Tuning an antibody Fv against a Deinococcus N-acetyltransferase domain-containing protein

The target, possibly one domain of the full protein: MYVGFLASTQGGEVVAGAGLLVLEWGPSRGDPQPYRARVVNIWTHPDWRRQGLAREGVLACLDAARQRGVTRLSLGTTAAAQGLYASLGFRGSATEMTLVL

The starting Fv: VH: DVQLQESGPSLVKPSQTLSLTCSVTGDSIADYAWSWIRKFPGNRLEYMGYVKDERNIYYNPSLKSRISITRDTSKNQYYLDLNSVTTEDTATYYCANRVLSYWGQGTLVTVSA VL: DIVLTQSPATLSVTPGNSVSLSCRASQSIGVFLHWYQQKSHESPRLLIKYASIRESGIPSRFRGRGRGTRFRLSINSVETEDFGMYFCQQAVRRPPTFGGGTKLEIK

A model of the two together, with the target as the first chain:
């Protein structure tokens, strides 16, 4: 399931976005509920950066995840965005691995 | 336009079980977590717990094994049971969603002999 | 549990004046603080989430700020409909906890 959030100017131009992907993950040790969520598609138009739009988008995603009883939330980050996510309580992990098929 | 409404008795005797129902309209309860909160005389609010499903339930440790929160998706209702009540459980009880953005009107429950 | 201390306990104001309400947390809660209004005979109403984000439909005269352990709710040009109780609530650690409230009353 995907939930999207957009920010627009008064003239209707979309200048920022955020998405939440809710996945059936299966229960894990210490977390018996089967759902995980991932913040995806965080972007802000260059001319609108540093006005808090990315932060608001992530918080909207967090709110939507909490509403659904999701207790674990993840994202991928760029080096430039790590400070933002850390300020919201995300912690990095060295254990995530990927494979391109 | 989600709406929540509490129902149940307004008077309960000490040592009995306080049982309340929250009826939800405007959306299905199945996909979301739902909370109980109470407000004591003197304006102290206490978060009691939430239910999502059998794998995702939280109870405030202050209520220990006295509390049970359950749901019935076919009736679009969820329930509070609080066992072994005392006069200290006299409060207004609210149902609300998990993020506390939608609240019921509240129901005053008095525990008195 | 995280204790939230609200001050003042009561705040008397003439409509049209501005006020500021304080909430202090016993440990850092980041930005995970929410503000609620409760008028007599009504249920709580979410005003501000995540310290500074107004809930949909909340007038712009309500503004929240703060992070860490110190938070404030400001009401610019108080209107007669604003009188009632105000509560802060932390959402970072279980159980969620509430402050003791500030009563906003007419002078």
């Amino acid at each position: 399931m995907y939930v999207g959030f957009l920010a627009s100017t008064q003239g209707g131009e979309v200048v920022a976005g955020a998405g939440l992907l809710v996945l059936e993950w299966g229960p894990s040790r210490g977390d018996p509920q089967p759902y995980r969520a991932r913040v995806v598609n965080i972007w802000t138009h260059p001319d609108w950066r540093r006005q808090g739009l990315a932060r608001e988008g992530v918080l909207a995603c967090l709110d939507a995840a909490r509403q659904r009883g999701v207790t674990r939330l993840s994202l991928g980050t760029t080096a430039a965005a790590q400070g933002l996510y850390a300020s919201l309580g995300f912690r990095g992990s060295a254990t995530e691995m990927t494979l391109v098929l | 336009d989600v709406q929540l409404q509490e129902s149940g008795p307004s008077l309960v005797k000490p040592s009995q079980t306080l049982s309340l129902t929250c009826s939800v309209t405007g959306d299905s309860i199945a996909d979301y977590a739902w909370s109980w909160i109470r407000k004591f005389p003197g304006n102290r609010l206490e978060y009691m717990g939430y239910v999502k499903d059998e794998r995702n339930i939280y109870y405030n440790p202050s209520l220990k094994s006295r509390i049970s929160i359950t749901r019935d998706t076919s009736k679009n209702q969820y329930y509070l049971d609080l066992n072994s009540v005392t006069t200290e459980d006299t409060a207004t009880y609210y149902c609300a969603n998990r993020v506390l953005s939608y609240w019921g009107q509240g129901t005053l429950v008095t525990v008195s002999a | 549990d995280i204790v939230l201390t609200q001050s003042p306990a009561t705040l008397s104001v003439t409509p049209g004046n501005s006020v500021s309400l304080s909430c202090r947390a016993s440990q850092s809660i980041g930005v995970f603080l929410h503000w609620y209004q409760q008028k007599s005979h009504e249920s709580p109403r979410l005003l501000i989430k995540y310290a500074s984000i107004r809930e949909s439909g909340i007038p712009s005269r309500f503004r929240g700020r703060g992070r860490g352990t110190r938070f404030r709710l400001s009401i610019n040009s108080v209107e007669t409909e604003d009188f009632g109780m105000y509560f802060c609530q932390q959402a970072v650690r279980r159980p969620p906890t509430f402050g003791g409230g500030t009563k906003l009353e007419i002078k």

The site centred on a target helix bearing R55, E56, L59, L62, D63, R66, Q67 and R68. The light chain (LC) covered its leucines and nearby L88, while the heavy chain (HC) met its far end, G69 and the stretch around Q33. Binder residues are marked HC or LC, and numbering is sequential along each chain.

All structures and outcomes here were computed, not measured, with each mutation's effect inferred from a predicted interface.

1. We began with Y to W at LC position 50, where tyrosine lay against target L59, L62 and D63 and hydrogen-bonded to D63 and R66. The prediction: probable impairment, so the starting Fv remained the template, our best design so far. The mutant could not be placed reliably; perhaps the larger ring did not fit.

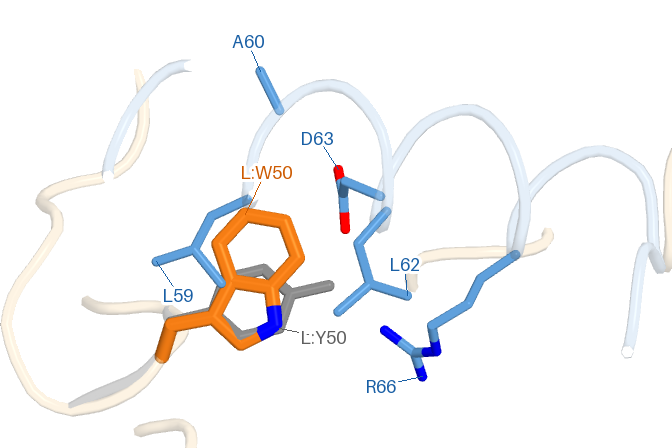
LC Y50W overlaid on the template's pose near target L59, D63 and R66, with the old side chain gray, the new one orange and target residues blue. Dashes in these pictures mark polar contacts in a single prediction; the text counts only contacts that most of the models share.

2. Next came G to L at LC position 30, a CDR-L1 glycine with no stable target contact. Predicted binding came out stronger, and this mutant became the template. Leucine only grazed target S87, L88 and G89, so it may have extended the hydrophobic surface or steadied its loop.

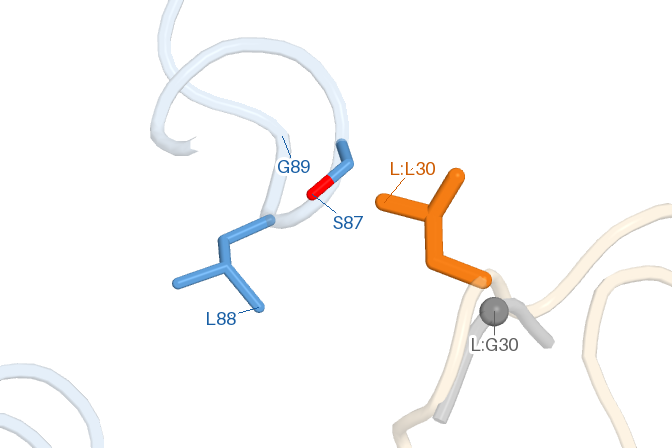
LC G30L beside target S87, L88 and G89.

3. This mutant paired K to R at HC position 52 with E to P at HC position 54. The lysine had rested on target R68; the glutamate had no regular partner. The modelled grip was no tighter or looser, and the template stayed. Arginine reached target Y35 and the R68 backbone, and neighbours gained polar contacts, while proline made none. The contacts did not explain the missing gain.

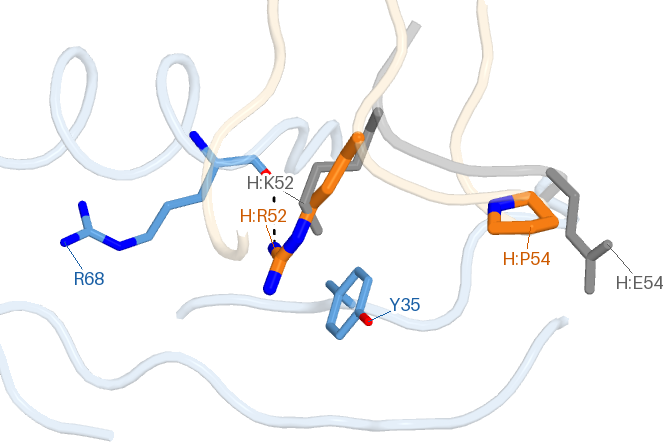
HC K52R and E54P with target Y35 and R68.

4. R to L at HC position 55 came with S to E at LC position 52. The arginine had shared a backbone hydrogen bond with target Q33, and the serine had brushed target R55. The prediction: a probable wash, so neither was kept. Glutamate formed a salt bridge with target R55, while leucine hardly reached target P32 and Q33. Gain and loss may have cancelled.

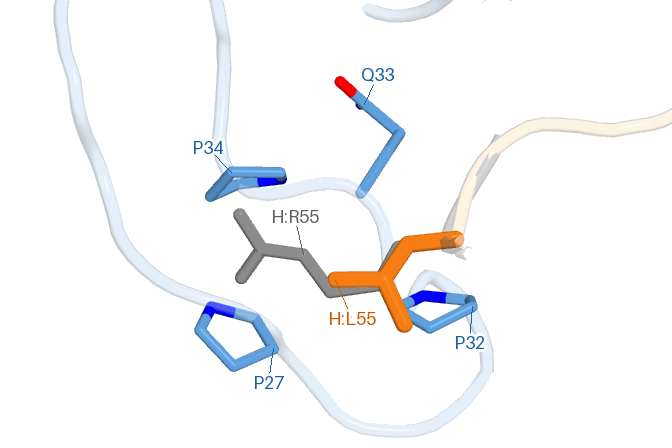
HC R55L near target P32, Q33 and P34.

5. I to L at LC position 53 changed a residue in light contact with target E56 and L59. Computed binding came out about equal, leaving the template unchanged. Leucine sat more fully on both, but contacts lost elsewhere may have offset that.

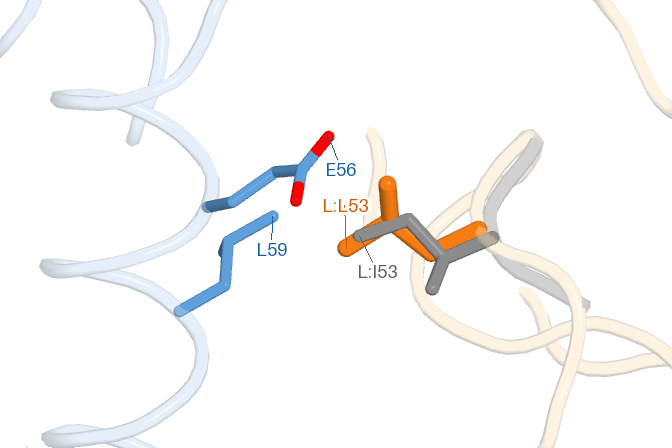
LC I53L with target E56 and L59.

6. R to F at HC position 55 joined Y to I at LC position 50. The arginine's backbone had bonded to target Q33, and the tyrosine had engaged target L59, D63 and R66. The predicted grip was far looser, and both were dropped. No dependable arrangement emerged. Losing the tyrosine ring was a plausible cause, though neither mutation was tested alone.

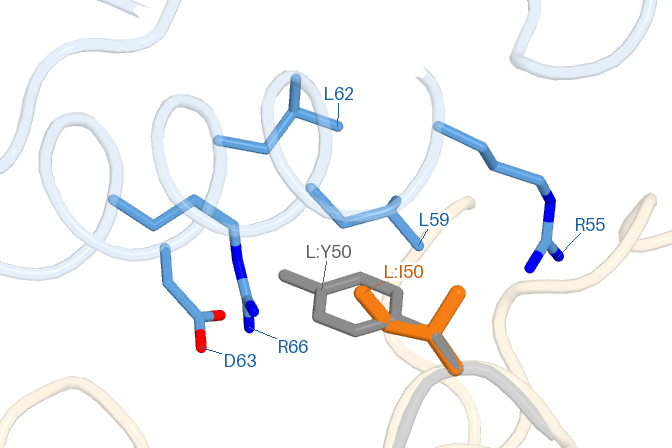
LC Y50I overlaid on the template's pose near target L59, D63 and R66.

7. A to P at HC position 33 altered a CDR-H1 residue bonded backbone to backbone with target Q67. The prediction: probable impairment, and a large one, so alanine stayed. The mutant's placement was uncertain. Proline lacks an amide hydrogen and restricts the backbone, either of which could have broken that bond.

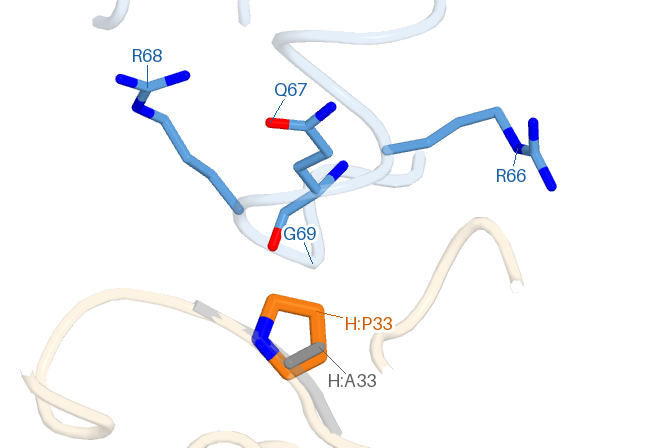
HC A33P overlaid on the template's pose near target R66, Q67, R68 and G69.

8. K to R at HC position 52 returned, now with S to D at LC position 52. The old residues had leaned on target R68 and skimmed target R55, respectively. Predicted binding came out stronger, and both entered the template. Arginine lay against target Y35 and bonded to the R68 backbone, while aspartate formed a salt bridge with target R55. HC D53 also bonded to target Y35, and HC R55 paired with target E24. Polar anchors at both ends of the site probably helped, but the credit could not be divided.

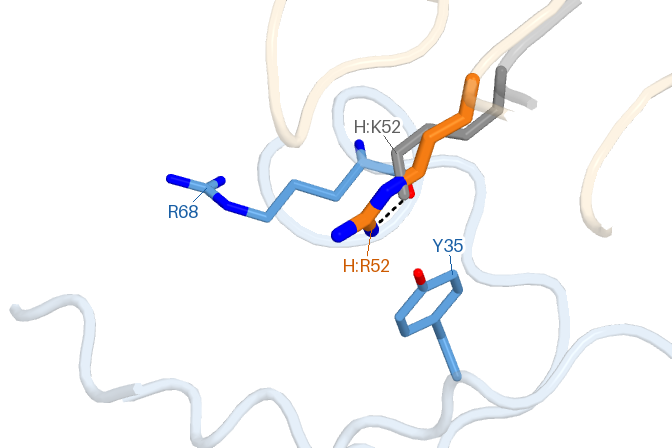
HC K52R with target Y35 and R68.

9. Here Y went to T at both HC positions 32 and 50. The first tyrosine had covered target Q67 and R68, hydrogen-bonding to the latter; the second had just reached target G69 and T71. The modelled grip was far looser, and the template stood. No trustworthy pose resulted. Threonine may have been too short at either or both positions.

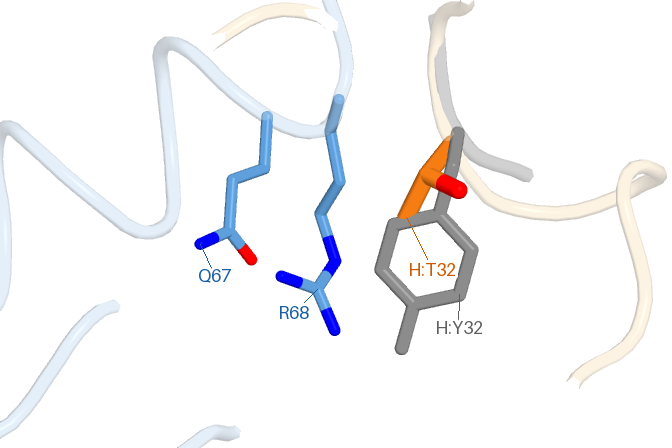
HC Y32T with target Q67 and R68.

10. R to I at HC position 55 accompanied Y to E at LC position 50. The arginine had paired with target E24 and rested on P34; the tyrosine had held target L59, D63 and R66. The prediction: probable severe impairment, and neither was retained. Isoleucine merely brushed target P32. Glutamate gained a salt bridge to target R66 but sat near the acidic D63. That repulsion, the missing ring and the lost E24 pairing could all have contributed.

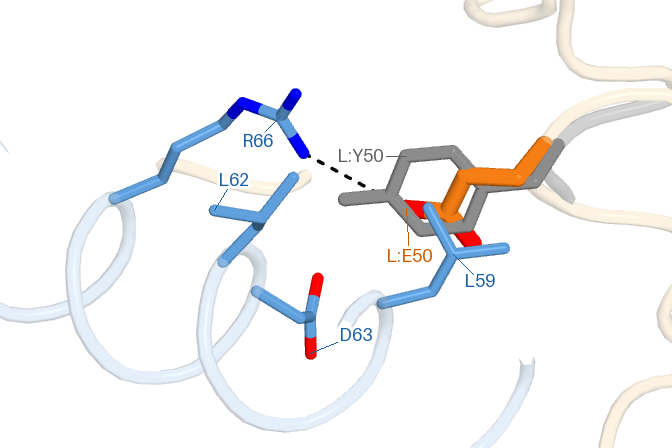
LC Y50E among target L59, L62, D63 and R66.

11. The same residues, with the same contacts, then went from R to L at HC position 55 and Y to G at LC position 50. Computed binding came out far weaker, so the template held. The complex could not be modelled with confidence. Glycine presumably left the helix uncovered, and leucine could not supply a salt bridge.

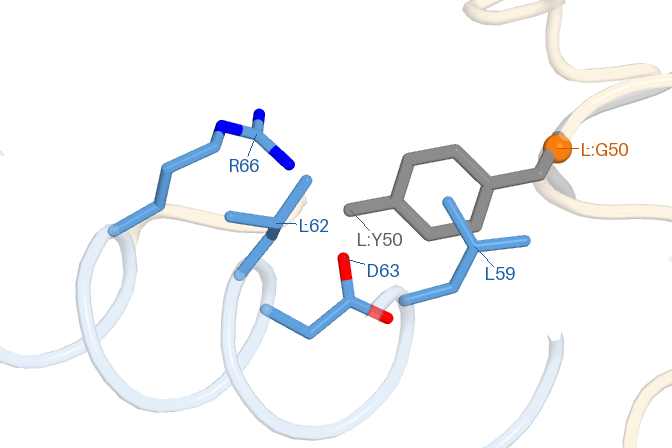
LC Y50G with target L59, L62, D63 and R66.

12. L to I at LC position 30 came with Y to F at LC position 50. The leucine had grazed target S87 through G89, and the tyrosine had hydrogen-bonded to target D63 and R66. The predicted grip was no tighter or looser, and neither was adopted. Isoleucine settled on target L88 as LC F32 lost that contact. Phenylalanine still covered target L59 and D63 without the hydrogen bonds, suggesting that the ring mattered more than its hydroxyl.

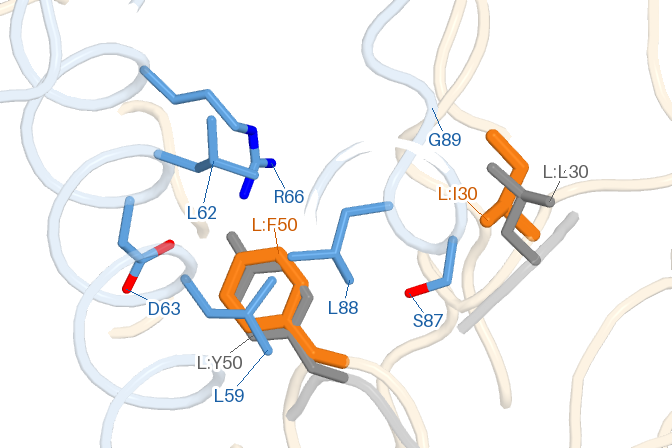
LC Y50F and L30I with target L59, D63, R66 and L88.

13. R to N at HC position 98 was combined with I to L at LC position 53. The CDR-H3 arginine had pressed on target R66 and Q67, and the isoleucine on target L59. The prediction: probable improvement, giving a new template. Asparagine hydrogen-bonded to the backbone of target R66, leucine covered target E56 and L59, and HC V99 reached target D63. Since the leucine alone had been neutral in an earlier template, relief of repulsion between the two arginines seemed the likelier cause.

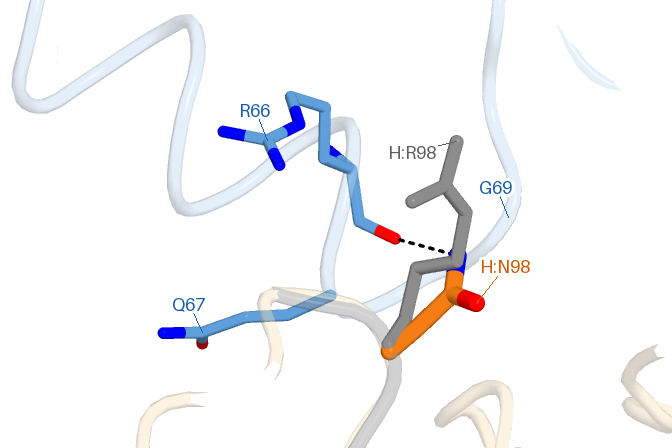
HC R98N with target R66, Q67 and G69.

14. A to S at HC position 33 went with N to E at HC position 56. The alanine had bonded to the backbone of target Q67; the asparagine had touched target Q33 and Y35 and bonded to the G69 backbone. Predicted binding came out far weaker, and both were discarded. Serine kept its bond and added one to target G69, whereas glutamate retained only Y35. Losing asparagine's hydrogen-bond donor may have hurt, though serine could not be cleared.

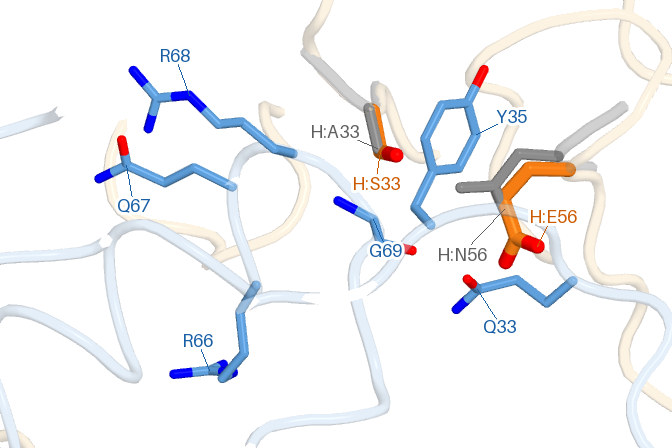
HC N56E and A33S with target Q33, Y35, Q67 and G69.

15. L to F at LC position 53 enlarged a residue lying on target E56 and L59. The modelled grip was about as tight as before, and leucine stayed. Phenylalanine met the same partners, suggesting room for varied hydrophobic shapes.

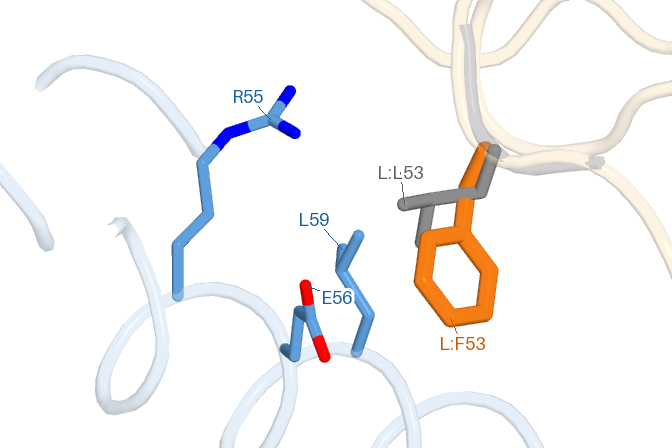
LC L53F with target R55, E56 and L59.

16. E to V at LC position 55 changed a residue with no lasting target contact. The prediction: a probable wash, and the template was kept. Valine found no partner either, probably because this position lay outside the interface.

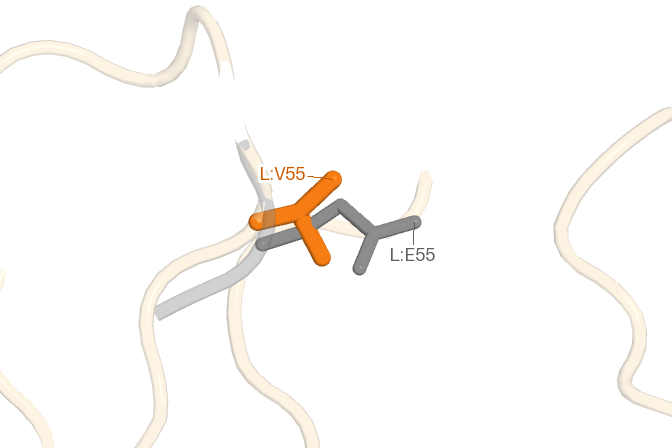
LC E55V, with no target residue near enough to draw.

The best design overall was mutant 13, which carried HC R52 and N98 with LC L30, D52 and L53. Its predicted binding was far better than the start's, and its modelled interface was moderately confident.

Its sequence: VH: DVQLQESGPSLVKPSQTLSLTCSVTGDSIADYAWSWIRKFPGNRLEYMGYVRDERNIYYNPSLKSRISITRDTSKNQYYLDLNSVTTEDTATYYCANNVLSYWGQGTLVTVSA VL: DIVLTQSPATLSVTPGNSVSLSCRASQSILVFLHWYQQKSHESPRLLIKYADLRESGIPSRFRGRGRGTRFRLSINSVETEDFGMYFCQQAVRRPPTFGGGTKLEIK

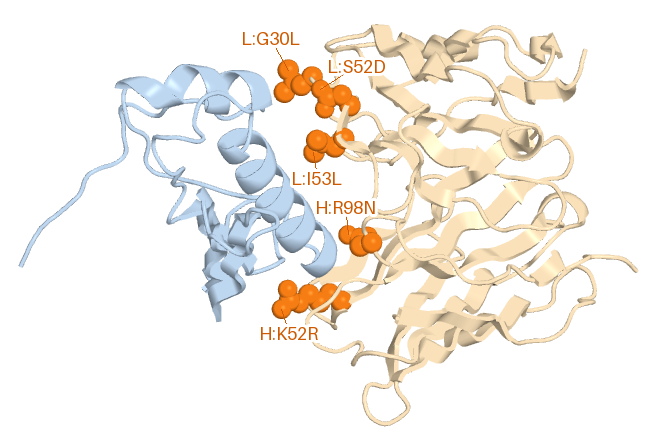
The final complex, with the target pale blue, the binder pale orange and side chains that differ from the start as orange spheres.

So what did this target want? On the helix, the predictions favored a single aromatic ring at LC 50, tyrosine or apparently phenylalanine, flanked by hydrophobic residues at LC 30, 32 and 53. They favored complementary charges around it: LC D52 facing target R55, LC K49 facing target D63 and, farther off, HC R55 facing target E24. At the helix end, the favored design laid HC Y32 and V99 against the target and bonded to its backbone through HC A33, R52, N56 and N98.

The predictions argued against proline at HC 33 and against oversized or nonaromatic residues at LC 50. On the evidence of paired mutations only, they also discouraged a positive charge at HC 98 beside target R66, shrinking both HC Y32 and Y50, and combining serine at HC 33 with glutamate at HC 56.